The target was the bacterial cell division protein ZapA, from Gammaproteobacteria: MSDSSMNVHVTIMDKDYQIACPPSEREALHRAAEELDDRMRVIRSSGNVIGLERIAVMTALNLCYELQQTKGHGQNSSKASTEALQRMMEKLGSALSED

The starting binder was an antibody Fv, numbered here sequentially along each chain: VH: EVQLQESGPSLVKPSQTLSLTCSVTGDSITRYRWSWIRKFPGNKLEYMGYIDDEGDTGYHPSLKSRISITRDTSKNQHYLQLSSVTTEDTATYYCANDRMEYWGEGTLVTVSA VL: DIVLTQSPATLSVTPGDSVSLSCRASQSVSDYLHWYQQKSHESPRLLIKYIDIRVSGIPSRFSGSGSGTDFTLSINSVETEDFGMYFCQQSKSSLVTFGGGTKLEIK

Predicted complex (target, then binder):
């Protein structure tokens, strides 16, 4: 029954991270890390984004966009919020690429 | 779904250069690291090296002087070159994606006079 | 260089038997230990990643365990399609290594 934290090692963009999590969450953490790594590599490969921080920010914005789509499934007001977020992500992407 | 296919000559003479192509469909080779692995007679696997999404490579130390992994992003292909081959380089050669979840079918290369 | 030592080299069993395959690492590989199956004339197939996480589509009779340097692949009630080679692989180093393999064959 005890689900005390353990240290789990995951790799994201070729860097090792040690993350405390309950043993019952270990599989979910590995799946999340692999998905994050995949998404960050898509961002790096699709443009001239420079630096791990900028890639992480763009990846996080994409995830926020997808989260809005999931919450907005079947609701009109959520659609408008999702489109606004998408427009902001395009503007931020352009600004980050120019640096 | 990512699919990989190896191609190239099945017979190479000693001292020549072995050249193989990995053709990738279902994803862009600029997104991930891609690997070459070989299996010797006797069922031993050897990781040969990789090319990453930025075009940088890493090679097994035992092969470093003879191996070259390159890519052509317009064709979505990676290439393996192994120079100065001997009969000990006879193996089935595979390419695989970065976490080695997807492998090609493999191609047997025999090095024989 | 991280050396993975697999034992036994060959394991002869009857379908229905339960078996355990060992992999020992020369130094800690943390969570970065994976298991592959390779049947005759097929490409390697990833079974288990990160010690004990079964890949989608892999039957539940396959399970992994261990930590640090000692790892086990277990097959509960071997089926006829399970015969073939089994390899462990570490990815703690960017230049990965494989174990020497265990051949699972019919008795």
């Amino acid at each position: 029954m005890s689900d005390s934290s353990m240290n789990v090692h995951v790799t994201i963009m070729d860097k090792d991270y040690q993350i405390a999590c309950p043993p019952s969450e270990r599989e979910a953490l590995h799946r999340a890390a692999e998905e994050l790594d995949d998404r960050m590599r898509v961002i790096r490969s699709s443009g001239n984004v420079i630096g791990l921080e900028r890639i992480a920010v763009m990846t996080a914005l994409n995830l926020c966009y997808e989260l809005q789509q999931t919450k907005g499934h079947g609701q009109n007001s959520s659609k408008a919020s999702t489109e606004a977020l998408q427009r902001m992500m395009e503007k931020l992407g352009s600004a980050l690429s120019e640096d | 779904e990512v699919q990989l296919q190896e191609s190239g000559p099945s017979l190479v003479k000693p001292s020549q250069t072995l050249s193989l192509t990995c053709s990738v469909t279902g994803d862009s080779i600029t997104r991930y690291r891609w690997s070459w692995i070989r299996k010797f007679p006797g069922n031993k696997l050897e990781y040969m090296g990789y090319i990453d999404d930025e075009g940088d490579t890493g090679y097994h130390p035992s092969l470093k002087s003879r191996i070259s992994i390159t890519r052509d992003t317009s064709k979505n292909q990676h290439y393996l070159q192994l120079s100065s081959v001997t009969t000990e380089d006879t193996a089935t050669y595979y390419c695989a994606n970065d976490r080695m979840e997807y492998w090609g079918e493999g191609t047997l290369v025999t090095v024989s006079a | 260089d991280i050396v993975l030592t697999q034992s036994p080299a060959t394991l002869s069993v009857t379908p229905g038997d339960s078996v355990s395959l060992s992999c020992r690492a020369s130094q800690s590989v943390s969570d970065y230990l994976h298991w592959y199956q390779q049947k005759s004339h097929e490409s390697p197939r990833l079974l288990i990643k990160y010690i004990d996480i079964r890949v989608s589509g892999i039957p539940s009779r396959f399970s992994g365990s261990g930590s640090g340097t000692d790892f086990t692949l277990s097959i509960n009630s071997v089926e006829t399609e399970d015969f073939g080679m089994y390899f462990c692989q570490q990815s703690k180093s960017s230049l990965v290594t494989f174990g020497g393999g265990t051949k699972l064959e019919i008795k």

The site had two parts: a strand region around ZapA His9, Val10, Thr11, Asp14 and Asp16, and a highly charged helical face running from Arg26 to Ser45. Every structure we will discuss came from a model, and every effect on binding was predicted from those structures, not measured.

## Variant 1

We begin with light-chain tyrosine 32 to threonine, which was predicted to be harmful. The tyrosine had rested against ZapA His9 and Val10, hydrogen bonding to Thr11, Asp16 and the Val10 backbone. Threonine kept only the His9 contact, probably because it was too short to span the strand region.

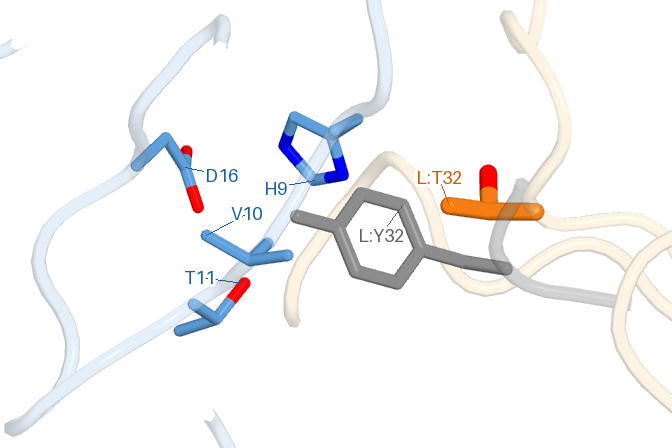
Light-chain tyrosine 32 (gray) to threonine (orange), with ZapA His9, Val10, Thr11 and Asp16 in blue. These views use one predicted model apiece and draw its polar contacts as dashes; the text goes by what most predictions agree on, which may be fewer bonds.

## Variant 2

Heavy-chain arginine 33 to leucine came with light-chain aspartate 31 to alanine and lysine 49 to asparagine. The modelled interface deteriorated sharply. The original residues had formed salt bridges with ZapA Asp14, Arg26 and Glu34, respectively, and losing those together may explain why the antibody could not be placed reliably.

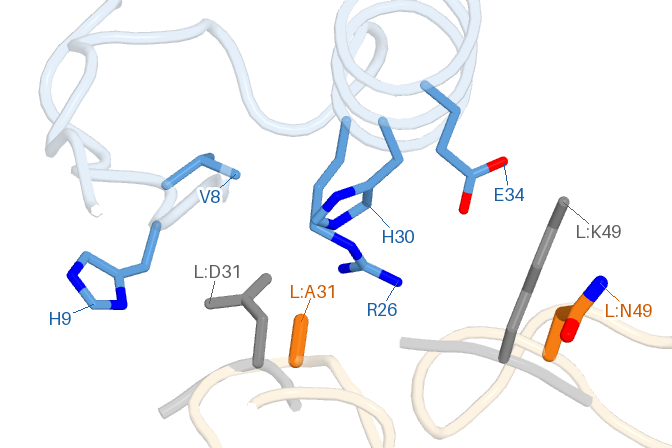
Light-chain aspartate 31 to alanine and lysine 49 to asparagine, with ZapA Arg26, His30 and Glu34.

## Variant 3

Next came heavy-chain arginine 31 to tyrosine and arginine 33 to histidine, plus light-chain tyrosine 50 to phenylalanine. Together they were predicted to be very harmful, leaving the binding geometry uncertain. Histidine would replace the charge facing ZapA Asp14 poorly, and phenylalanine lacked a hydroxyl for ZapA Glu34, but neither effect was isolated.

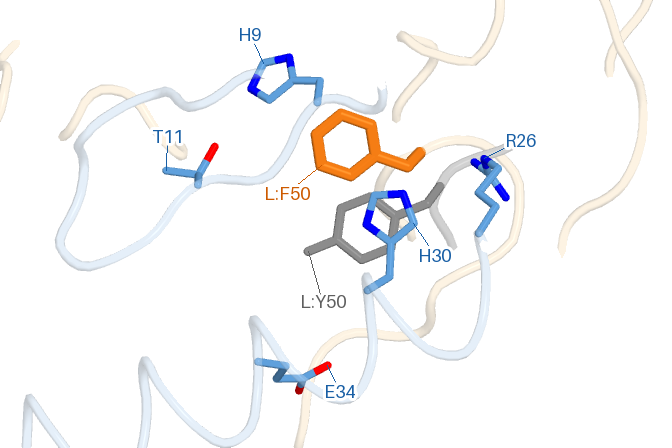
Light-chain tyrosine 50 to phenylalanine, with ZapA Arg26, His30 and Glu34.

## Variant 4

With light-chain serine 30 to tyrosine, the modelled interface improved, and this variant replaced the starting design as the incumbent, our best so far. Both residues lay against ZapA His9, so no new partner explained the gain. Perhaps the aromatic ring covered the histidine more fully than little serine could.

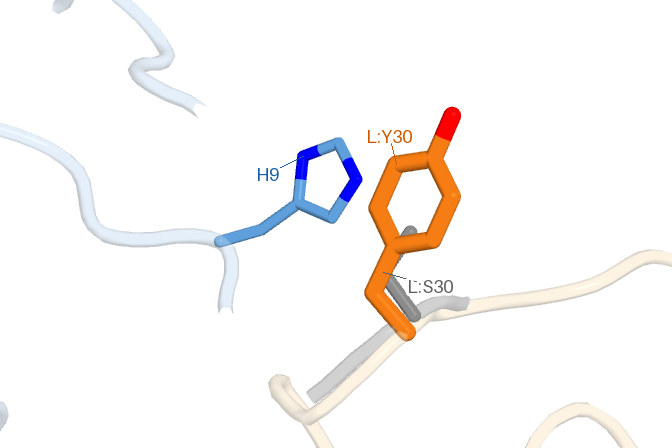
Light-chain serine 30 to tyrosine, beside ZapA His9.

## Variant 5

On that background, heavy-chain arginine 99 to glycine joined light-chain aspartate 52 to arginine and isoleucine 53 to valine. The predicted harm was large, and no dependable complex emerged. Consider the charges: heavy-chain Arg99 had bridged ZapA Glu34, Asp37 and Asp38, while light-chain Asp52 had paired with ZapA Arg26. Removing one charge and reversing the other plausibly disrupted both patches.

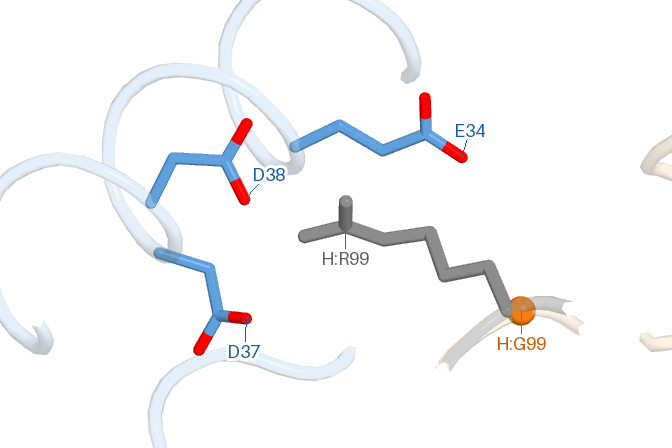
Heavy-chain arginine 99 to glycine, overlaid on the earlier pose, with ZapA Glu34, Asp37 and Asp38.

## Variant 6

Heavy-chain arginine 31 to tyrosine returned, now with light-chain tyrosine 30 to glutamine and tyrosine 32 to serine. The modelled interface deteriorated severely, and its new contacts could not be trusted. Both light-chain rings facing ZapA His9 were gone, a likely cost, though the arginine's contacts with ZapA Val42 and Ser45 were also at stake.

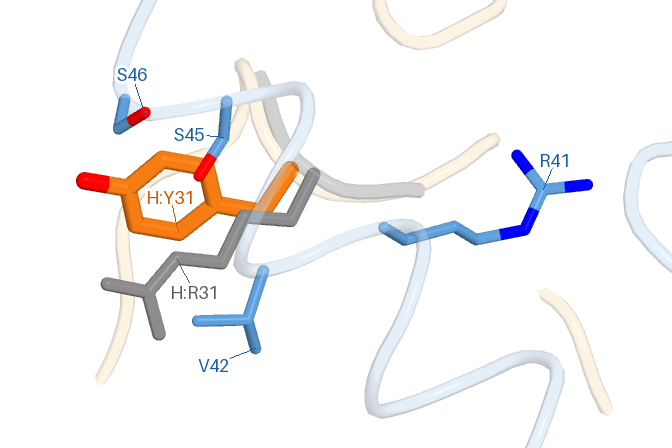
Heavy-chain arginine 31 to tyrosine, overlaid on the earlier pose, with ZapA Arg41, Val42 and Ser45.

## Variant 7

Light-chain aspartate 31 to glutamate was predicted to be harmless, and the incumbent stayed. Glutamate preserved the salt bridge to ZapA Arg26 and the hydrogen bond to His30, while adding packing against Val8, His9 and Arg26. Apparently the carboxylate mattered more than the extra reach.

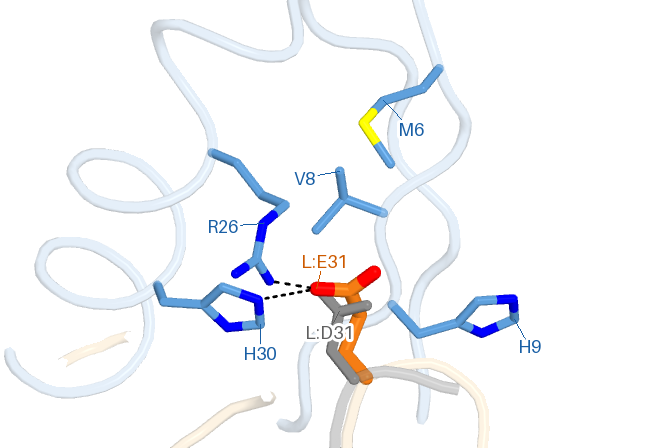
Light-chain aspartate 31 to glutamate, with ZapA Val8, His9, Arg26 and His30.

## Variant 8

What about heavy-chain tyrosine 32 to histidine? The modelled interface held about level, and the mutation was not kept. Tyrosine had leaned on ZapA Arg41, whereas histidine only grazed Asp38, suggesting that this packing contributed little.

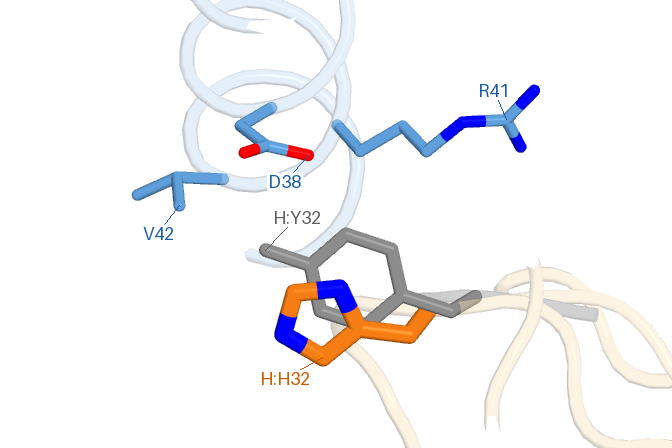
Heavy-chain tyrosine 32 to histidine, with ZapA Asp38, Arg41 and Val42.

## Variant 9

Heavy-chain arginine 31 to lysine and tyrosine 32 to arginine, with light-chain tyrosine 30 to arginine, were predicted to be harmless but did not displace the incumbent. The heavy-chain pair lost contact with ZapA Ser45 and Arg41. Meanwhile, light-chain Arg30 stayed against ZapA His9, hydrogen bonded to it and formed a salt bridge with Asp16. Gains and losses may have cancelled.

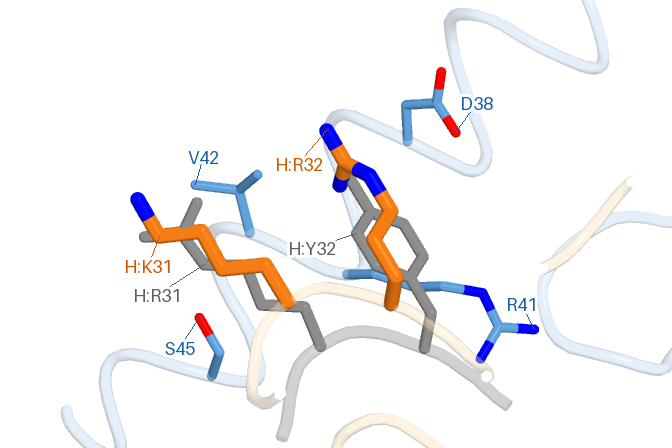
Heavy-chain arginine 31 to lysine and tyrosine 32 to arginine, with ZapA Asp38, Arg41, Val42 and Ser45.

## Variant 10

When heavy-chain glutamate 101 to aspartate accompanied light-chain tyrosine 50 to threonine and isoleucine 53 to phenylalanine, the modelled interface deteriorated. Neither acid at position 101 made a lasting contact, and phenylalanine added packing against ZapA Arg26. The likelier trouble lay at ZapA Glu34, which lost the tyrosine's packing and hydrogen bond, along with its salt bridge to heavy-chain Arg99.

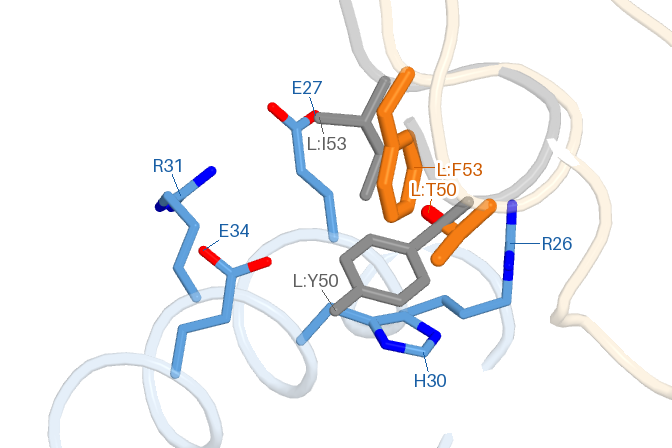
Light-chain isoleucine 53 to phenylalanine and tyrosine 50 to threonine, with ZapA Arg26, Glu27, His30 and Glu34.

## Variant 11

Heavy-chain arginine 33 to glutamate, with light-chain tyrosine 32 to phenylalanine and serine 93 to threonine, was predicted to be harmful. Glutamate found ZapA Arg41, but put a negative charge beside Asp14, the arginine's former partner. Phenylalanine still covered ZapA His9 and Val10, yet made none of the tyrosine's hydrogen bonds. Either change could have been responsible; position 93 had no steady partner before or after.

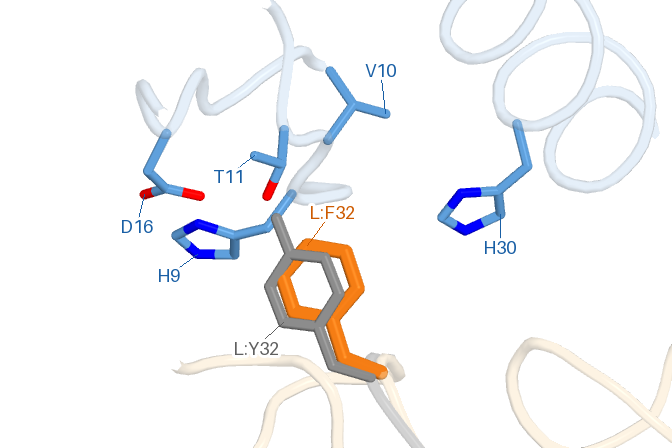
Light-chain tyrosine 32 to phenylalanine, with ZapA His9, Val10, Thr11 and Asp16.

## Variant 12

Now take light-chain aspartate 31 to leucine. The modelled interface deteriorated drastically, with no convincing placement on ZapA. Leucine, though similar in shape, could supply neither the salt bridge to ZapA Arg26 nor the hydrogen bond to His30. Set beside the tolerated glutamate, this pointed to a need for an acid here.

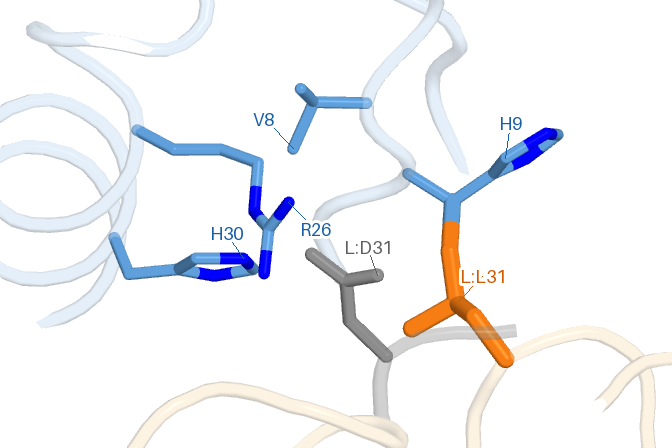
Light-chain aspartate 31 to leucine, with ZapA Val8, His9, Arg26 and His30.

## Variant 13

This variant combined heavy-chain arginine 99 to lysine with light-chain tyrosine 32 to aspartate and tyrosine 50 to arginine. It was predicted to be highly harmful, and its orientation remained unresolved. Lysine kept the charge but lacked arginine's broad hydrogen-bonding head for the acids on ZapA's helix. Losing both rings, and possibly putting aspartate near ZapA Asp16, may have mattered as much.

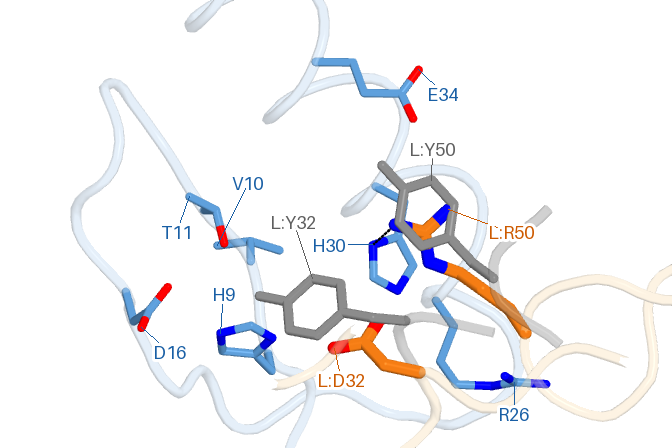
Light-chain tyrosine 32 to aspartate and tyrosine 50 to arginine, with ZapA His9, Asp16, His30 and Glu34.

## Variant 14

Here the mutations were all heavy-chain: arginine 31 to threonine, glutamate 54 to isoleucine and aspartate 98 to histidine. The set was predicted to be helpful and became part of the new incumbent.

Threonine kept the contact with ZapA Val42, while the backbone of heavy-chain Thr30 took over hydrogen bonding to ZapA Ser45. Isoleucine settled against ZapA Arg44, which glutamate had only brushed. Histidine removed a negative charge beside ZapA Asp37 and lightly touched Asp38. Better packing and less repulsion were both plausible causes, but no mutation was tested alone.

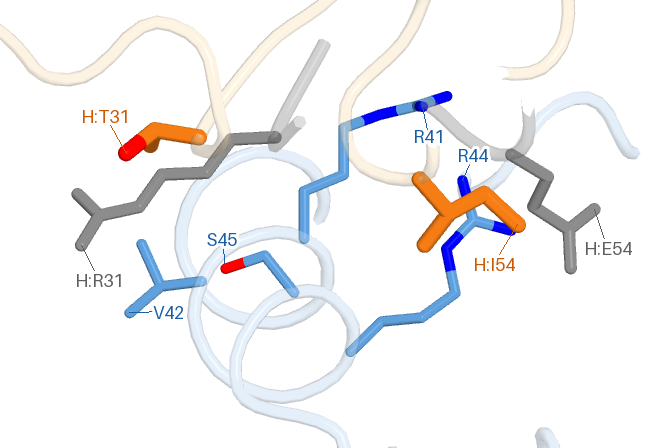
Heavy-chain arginine 31 to threonine and glutamate 54 to isoleucine, with ZapA Val42, Arg44 and Ser45.

## Variant 15

After heavy-chain arginine 99 to methionine, with light-chain tyrosine 30 to isoleucine and aspartate 52 to glutamate, the modelled interface deteriorated greatly. No credible arrangement remained to inspect. Methionine could not form salt bridges with ZapA's acids, a likely penalty, although the ring against ZapA His9 had also gone and the acid facing Arg26 had lengthened.

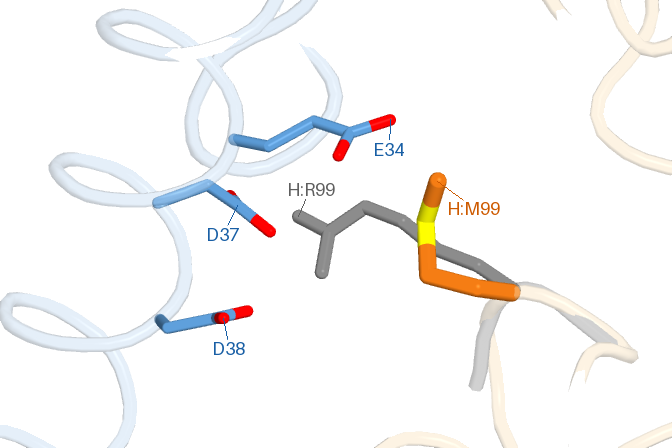
Heavy-chain arginine 99 to methionine, overlaid on the earlier pose, with ZapA Glu34, Asp37 and Asp38.

## Variant 16

Heavy-chain arginine 99 to histidine, plus light-chain tyrosine 32 to isoleucine and isoleucine 53 to threonine, was predicted to be harmful. Histidine touched ZapA Glu34 and hydrogen bonded to Asp38, but the salt bridges vanished. Light-chain Ile32 scarcely reached ZapA His9, and light-chain Thr53 lost ZapA His30, so the cost may have been shared.

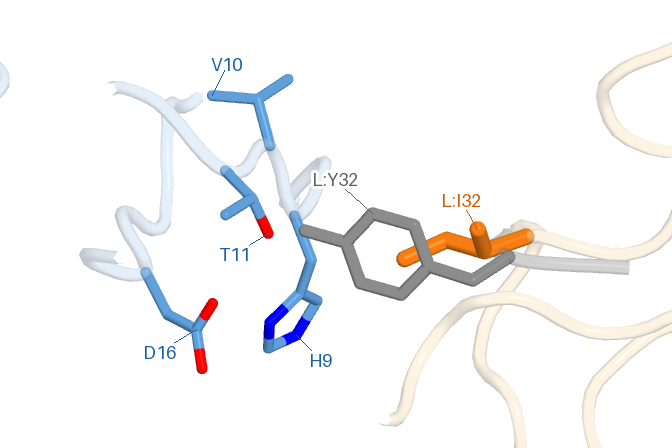
Light-chain tyrosine 32 to isoleucine, with ZapA His9, Val10, Thr11 and Asp16.

## The resulting design

The overall best was variant 14: VH: EVQLQESGPSLVKPSQTLSLTCSVTGDSITTYRWSWIRKFPGNKLEYMGYIDDIGDTGYHPSLKSRISITRDTSKNQHYLQLSSVTTEDTATYYCANHRMEYWGEGTLVTVSA VL: DIVLTQSPATLSVTPGDSVSLSCRASQSVYDYLHWYQQKSHESPRLLIKYIDIRVSGIPSRFSGSGSGTDFTLSINSVETEDFGMYFCQQSKSSLVTFGGGTKLEIK

It carried light-chain Tyr30 and heavy-chain Thr31, Ile54 and His98. Its interface was modelled with confidence and was predicted to be far better than the starting one.

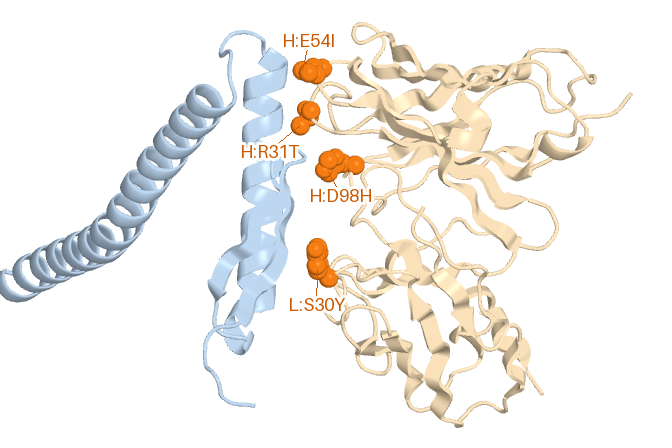
The whole final complex, with ZapA pale blue, the antibody pale orange and side chains differing from the start as orange spheres.

## What ZapA asked of a binder

So what should we take away? The predictions most clearly favored three light-chain features: an acid at 31 for ZapA Arg26 and His30, tyrosine at 32 to pack and hydrogen bond across the strand region, and tyrosine over serine at 30, against ZapA His9.

They also favored keeping heavy-chain Arg99 against ZapA Glu34, Asp37 and Asp38, heavy-chain Arg33 against ZapA Asp14, and light-chain Tyr50 and Asp52 against ZapA Glu34 and Arg26, respectively. Toward the helix's far end, they preferred heavy-chain threonine at 31, a hydrophobic side chain at 54 and no acid at 98. All of that evidence came from combined mutations, so it was less certain.

The changes to avoid, by these predictions, were stripping or reversing paired charges, putting a hydrophobic residue at light-chain 31, and trading away the rings or hydroxyls of the light-chain tyrosines that both packed and hydrogen bonded.